Side-chain swaps in a minibinder against a bacterial target

The target is a bacterial protein listed as Immunoglobulin, possibly a single domain of it.

Target sequence: MKLSRYEQETIVNYNAGEQTAILYTRDKAIMRKLDTLVADFPDKYKQTGQDEVSKTYSLPKSYVSYRKPRAVSTEQRERARQMMIAKNKAKGD

Starting binder: GEEDDAGRFRLRLDPYSYEVDENGTSIYRAIAYVYDDDDVDEYDAVSTTTPAGNTTIRMRRMRRRR

The two are predicted to dock like this:
């Protein structure tokens, strides 16, 4: 079994239509935190899988949040998109 | 509230870059903060959201990196 820095990744997946996120982690610090939470709050956190180097958990996706600019609405997304377009044109590719 | 602070896992992303790829997928590069009590750990994260609304956040430890 070989573990590198890339094998210590954590991946969170969810979609707009569901309230549950799936967290996969190879980071032992995150595992220790979530193992405690599964034990203390089993109605919110569940371990759904594991292998030799990783564990997978489910949790409410509302526990995952973004800190975005207040104008993360259409205006801010449009401005970010236009900055990307201008960057690509300046690069010439 | 106060009773919600104990034992909560909080993951917060602070985006510093935004792209849209050729398939229409939104790509945010961010610093992810995992909060535990007064401690906060920082991760290098990429959040992708497809046009169908599927979000994947991939994060790696980066406390020693830029």
């Amino acid at each position: 079994m070989k573990l590198s820095r890339y094998e210590q990744e954590t991946i969170v997946n969810y979609n707009a239509g569901e309230q549950t996120a799936i967290l996969y982690t190879r980071d032992k610090a995150i595992m220790r935190k979530l193992d405690t939470l599964v034990a203390d709050f089993p109605d919110k956190y569940k371990q759904t899988g594991q292998d030799e180097v990783s564990k997978t958990y489910s949790l409410p996706k509302s526990y995952v949040s973004y800190r975005k600019p207040r104008a993360v609405s259409t205006e801010q997304r449009e401005r970010a998109r236009q900055m990307m377009i201008a960057k690509n044109k300046a690069k010439g590719d | 509230g106060e009773e919600d602070d104990a034992g909560r896992f909080r993951l917060r992303l602070d985006p510093y870059s935004y792209e849209v790829d050729e398939n229409g997928t939104s790509i945010y590069r961010a610093i992810a903060y995992v909060y535990d009590d007064d401690d906060v750990d920082e991760y290098d994260a990429v959040s992708t959201t497809t046009p169908a609304g599927n979000t994947t956040i991939r994060m790696r430890r980066m406390r020693r990196r830029r």

All the structures and binding outcomes here are computed predictions, not measurements.

1. The first mutant carries the binder swaps L11N and E19R, and computed binding stays about level. In the binder's first strand, L11 lies against target V64 and makes backbone hydrogen bonds with target Y63 and S65. The polar asparagine keeps only a hydrogen bond to the Y63 backbone, while position 19 has no lasting contact either way. The contacts do not explain why this costs so little. The starting design remains the running best.

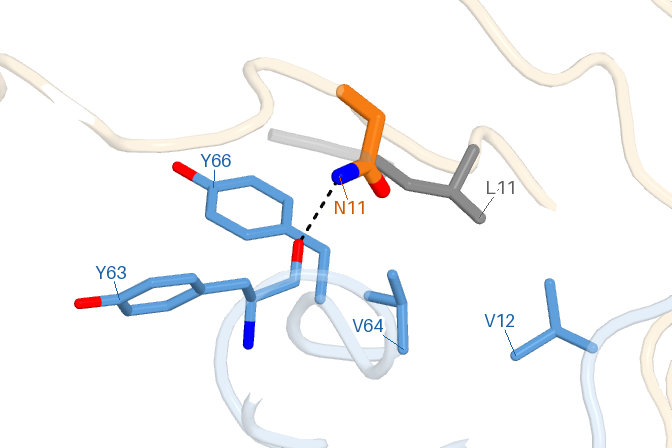
Binder swap L11N, with the old side chain gray, the new one orange, and target V12, Y63, V64 and Y66 blue. In every panel, a dashed line is a polar contact in that particular model; the discussion ignores those that don't recur across predictions.

2. E2D with Y28F is predicted to leave binding essentially unchanged. One swap shortens an acidic loop residue, and the other removes a hydroxyl in the second strand. Neither position holds the target steadily before or after, which probably explains the tolerance. Neither swap is kept.

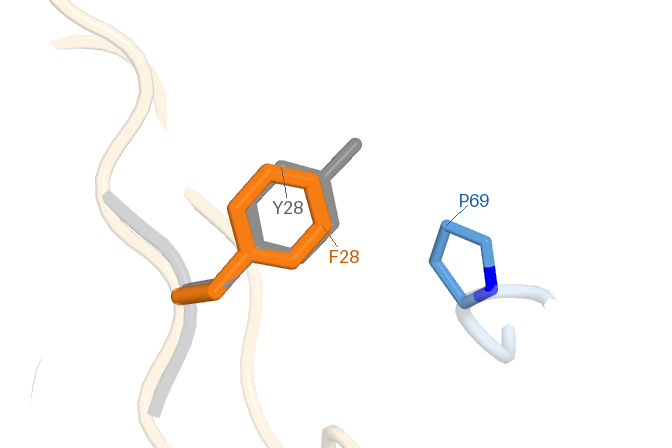
Y28F near target P69, with the old binder laid onto the new pose.

3. Together, I57F and M59H are predicted to impair binding severely. In the binder's fourth strand, I57 and M59 meet target V12 and T10, respectively, through both backbone hydrogen bonds and side-chain contact. The mutant cannot be placed reliably on the target. Rigid rings may fit poorly along these paired strands, though either swap could be responsible, and both are dropped.

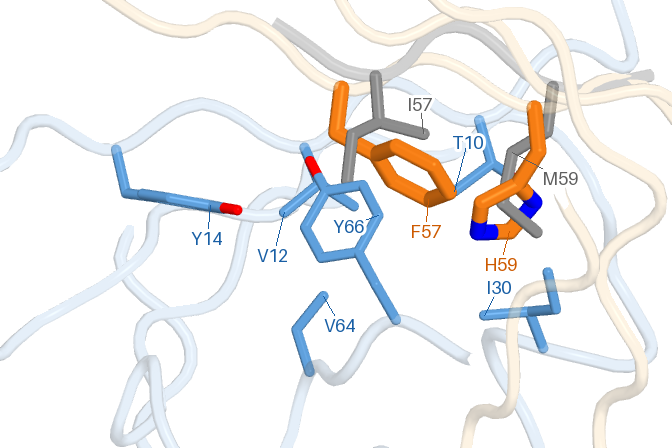
I57F and M59H laid onto the earlier design's pose, near target T10, V12, Y14 and Y66.

4. With T55L and T56S, computed binding goes down. Both sit in the fourth strand, where leucine preserves position 55's backbone pairing and side-chain contact with target Y14. Serine at 56 still hydrogen-bonds to target N13 but no longer nestles against it. Threonine's missing methyl may matter, as may the loss of two beta-branched residues, which favor strands. The running best stands.

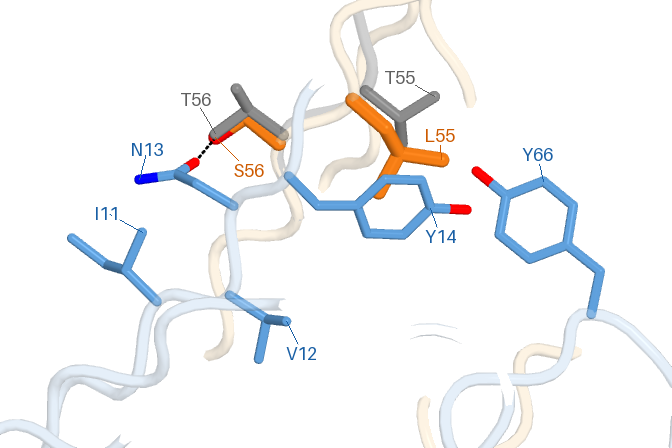
T55L and T56S beside target N13 and Y14, with the old binder laid onto the new pose.

5. The mutant with D5E and D36A is predicted to bind about as well as the running best. Loop position 5 has no regular partner in either form. In the second strand, alanine gives up D36's salt bridge to target K33 but still touches that lysine, suggesting that the charge pair is dispensable. The swaps are set aside.

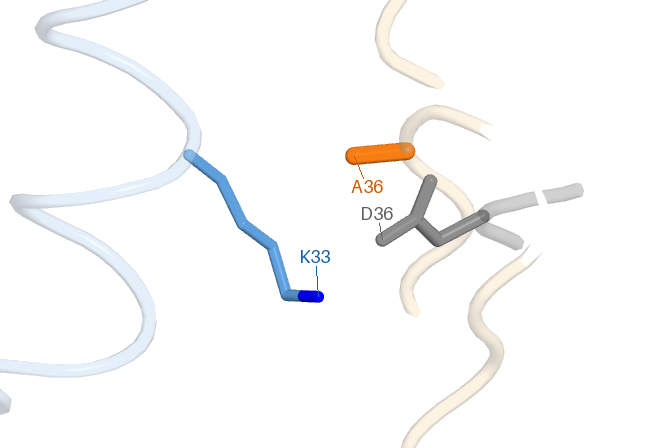
D36A beside target K33.

6. F9Y and S47Q are predicted to weaken binding. From a binder loop, F9 reaches target L23, L34 and Y45 and makes a backbone hydrogen bond to Y45. Tyrosine exchanges all this for contact with target L37, and the binder repositions. In the third strand, Q47 meets target Y66 more fully than serine did. A hydroxyl may be unwelcome in F9's hydrophobic pocket, although the pair does not isolate it. We stay with the starting design.

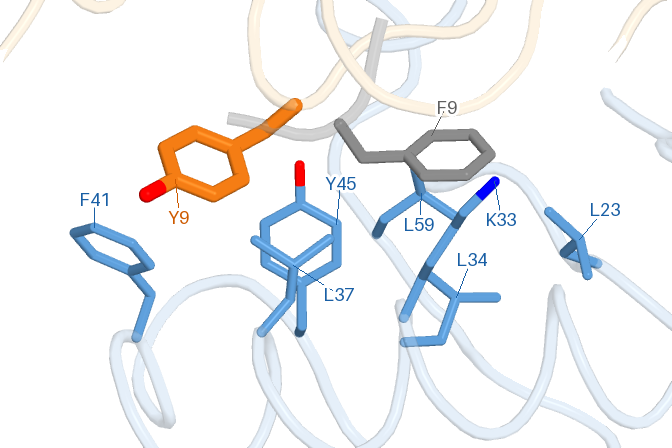
F9Y among target L23, L34, L37 and Y45.

7. Combining D36A with S47A makes little difference to computed binding. Position 36 again loses its salt bridge to target K33, and binder D41 now forms one with that lysine. S47 only grazes target Y66 in this pose, so alanine presumably has little to lose. The running best is unchanged.

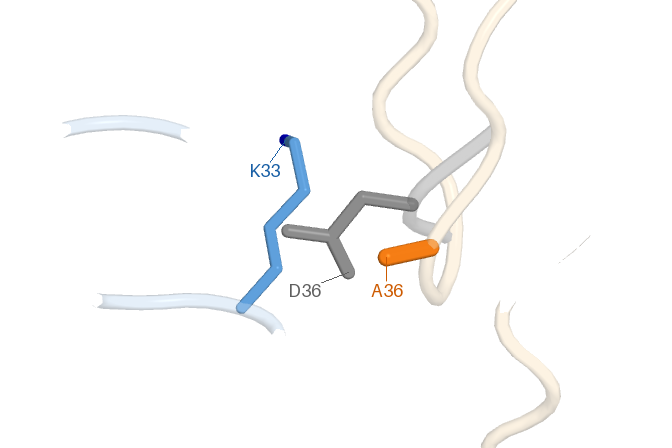
D36A near target K33, with the old binder laid onto the new pose.

8. L11I with Y43F is predicted to improve binding. Isoleucine retains the backbone bonds to target Y63 and S65 and the contact with V64. In the third strand, F43 still rests on target I30 but loses tyrosine's hydrogen bond to target D27. Meanwhile, binder F9 adds target K33 and L37, and binder R10 reaches target Y63. A beta-branched residue may steady the first strand, or a less polar ring may suit I30. Both swaps enter the running best.

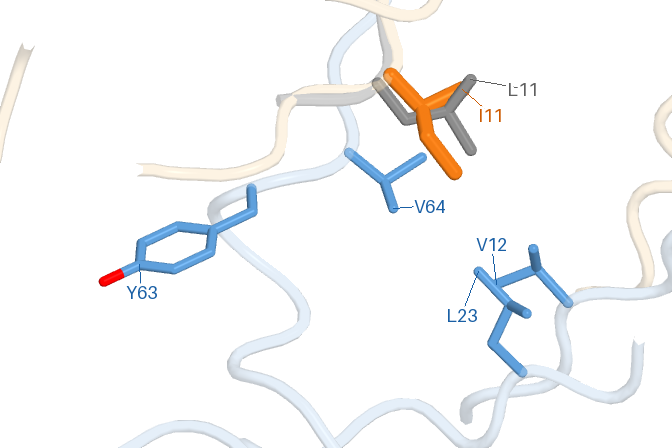
L11I near target V12, L23, Y63 and V64, with the old binder laid onto the new pose.

9. On adding D14E and D36Y, computed binding goes up. First-strand position 14 leans on target R67 with either acid. Y36 replaces the salt bridge to target K33 with packing against both K33 and L37, plausibly because a ring suits their hydrocarbon surfaces. The binder also resettles: its A6 engages target F41, K44 and Y45, while its F9 loses the K33 contact and the hydrogen bond to Y45. The pair is carried forward.

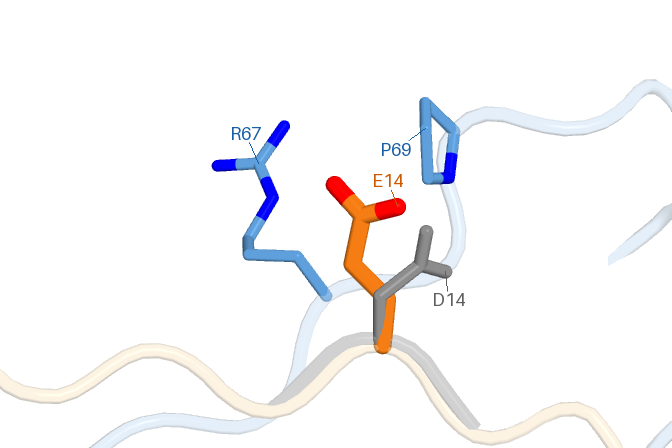
D14E near target R67 and P69, with the old binder laid onto the new pose.

10. The swaps D37Q and D38G are predicted to strengthen binding. These loop positions have no persistent target contact before or after, so the effect appears indirect, perhaps through reduced negative charge or a turn eased by glycine. Elsewhere, binder G7 and F9 take over from A6 in making backbone hydrogen bonds to target Y45. This mutant becomes the running best.

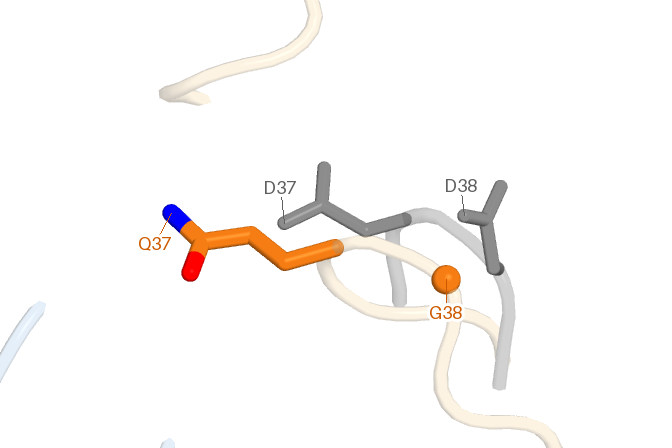
D37Q and D38G, with no target residue close enough to be drawn.

11. A mutant bearing S47A and M59I is predicted to bind worse. In the running best, S47 now sits against target Y66 and hydrogen-bonds to it, and alanine does neither. I59 keeps methionine's contacts with target T10, but the binder moves and its I57 loses side-chain contact with target V12. Serine may matter more than in mutant 7 now that it is engaged, or branching at 59 may disturb the fit. Neither swap survives.

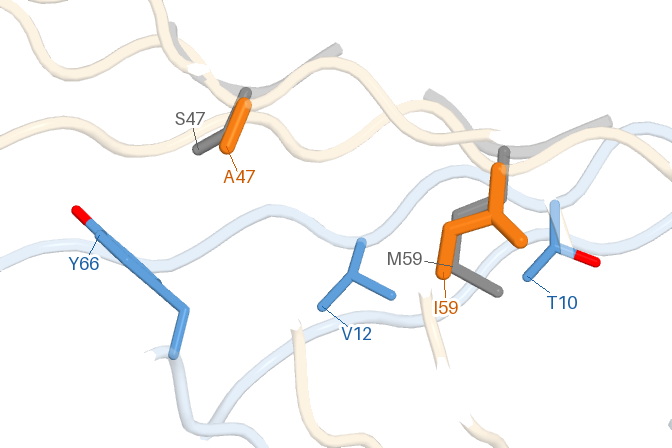
M59I and S47A with target T10, V12 and Y66.

12. G7W and F9Y are predicted to impair binding. Tryptophan forfeits G7's backbone hydrogen bond to target Y45 and merely brushes target L37. In an altered pose, Y9 holds on to target L34, L37 and Y45 and adds K33, but loses L23 and L59. Both F9Y mutants thus lose L23, suggesting that the hydroxyl keeps the ring from seating fully, though bulk at 7 could also contribute. The running best holds.

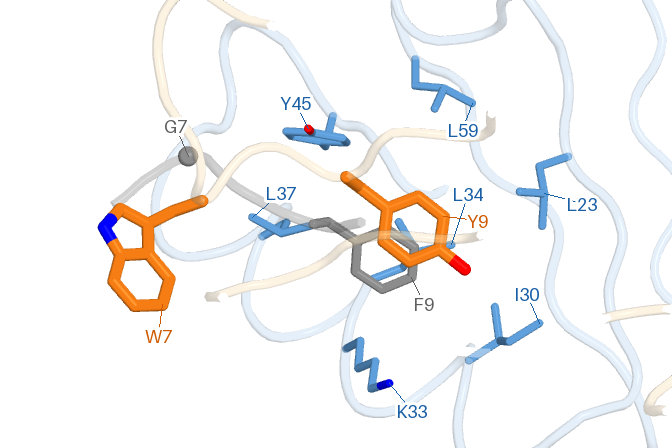
F9Y and G7W near target L23, L34, L37, Y45 and L59.

13. With I11S and I57L, computed binding goes down sharply. Binder I11 and I57 lie against target V64 and V12, one in each of the strands that pair with the target, and no dependable pose emerges for the mutant. Serine removes hydrophobic surface, while leucine moves the branch point. Since a polar residue at 11 is tolerated in mutant 1, suspicion leans toward position 57, without proof. Both isoleucines stay.

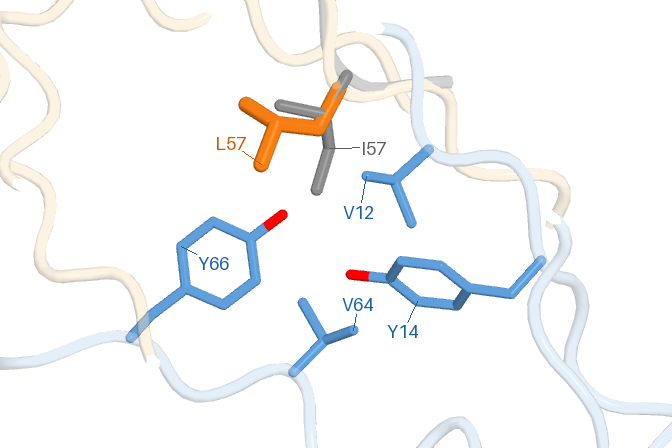
I57L among target V12, Y14, V64 and Y66.

14. I11L and F43Y, which reverse the swaps of mutant 8, are predicted to weaken binding. L11 has the same partners as isoleucine, and Y43 touches target I30 without recovering its hydrogen bond to target D27. Binder F9 trades target L59 for I30 and K33. The local contacts explain little, but the result agrees with the earlier preference for I11 and F43 as a pair, and they remain.

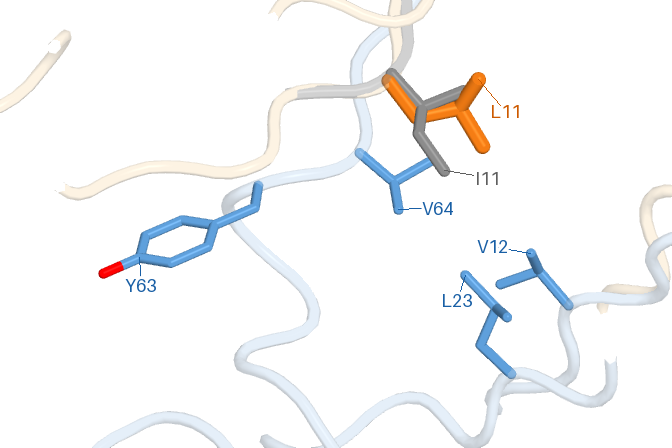
I11L near target V12, L23, Y63 and V64.

15. The R8K and N54Y mutant is predicted to bind worse than the running best. Loop position 8 only skims target Y45 with either basic residue. In the fourth strand, tyrosine makes fuller contact with target N15, where asparagine lightly touched Y14 and N15. These contacts leave the decline unexplained, and the swaps are discarded.

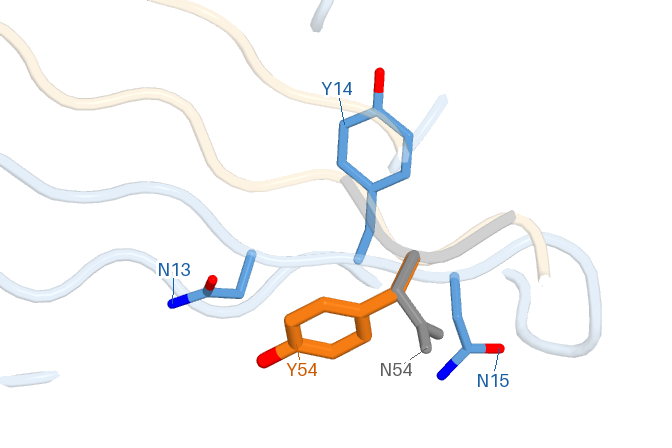
N54Y beside target N13, Y14 and N15, with the old binder laid onto the new pose.

16. F9D with R10H is predicted to weaken binding greatly. F9 is surrounded by target L23, L34, L37, Y45 and L59, whereas aspartate finds no stable partner. H10 retains only a trace of R10's contact with target Y63. Offering a small, charged side chain to a hydrophobic pocket is probably the larger cost, although the swaps are not separated. Neither is adopted.

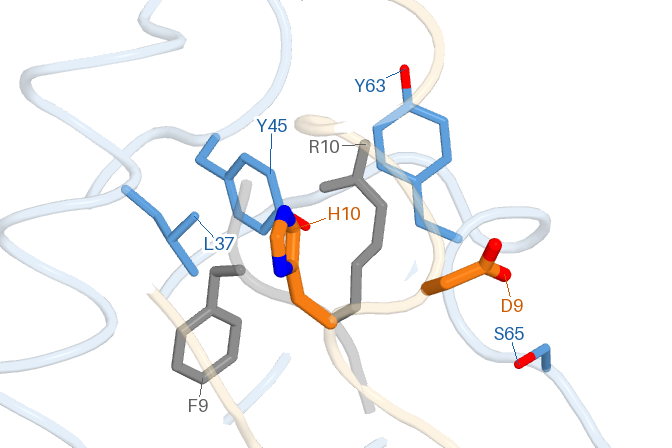
F9D and R10H near target L37, Y45, Y63 and S65, with the old binder laid onto the new pose.

The overall best is mutant 10, which carries L11I, D14E, D36Y, D37Q, D38G and Y43F. It is predicted to bind far better than the starting design, and its interface is modelled with confidence.

Final binder: GEEDDAGRFRIRLEPYSYEVDENGTSIYRAIAYVYYQGDVDEFDAVSTTTPAGNTTIRMRRMRRRR

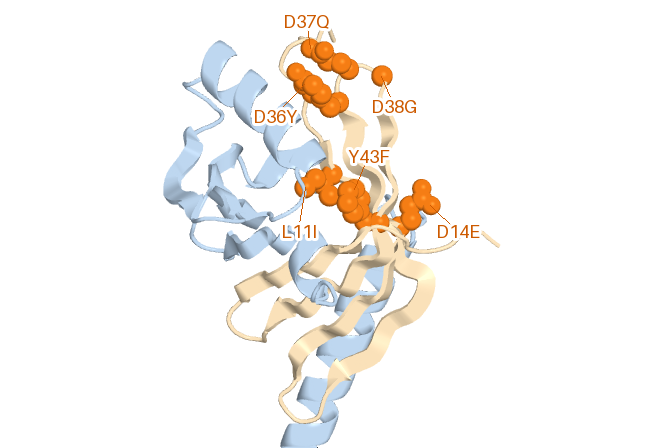
The final complex, with the target pale blue, the binder pale orange, and side chains that differ from the start as orange spheres.

So what does this target want? The predictions favor a binder that pairs backbones with it along two edges. Binder I11 and L13 run beside target Y63 to R67, and binder residues 53 to 59 run beside target T10 to A16. On that second edge, the favored side chains are beta-branched T55, T56 and I57, with flexible methionine at 59. Phenylalanine is preferred at binder position 9, in the target's leucine-rich pocket, with glycine nearby at 7.

Around this core, the predictions favor three binder pairs, each tested only together: I11 with F43, E14 with Y36, and Q37 with G38. The rings at 43 and 36 cover target I30, K33 and L37. Polar contacts complete the modelled interface, with binder S47 at target Y66, binder D39 and D41 at target K33, and binder R61 at target D27.

As for what to avoid, with the caution that every swap has a companion, the predictions disfavor a hydroxyl or negative charge at binder position 9, reshaped side chains at 57 and 59, loss of the threonines at 55 and 56, and large rings at 7 or 54.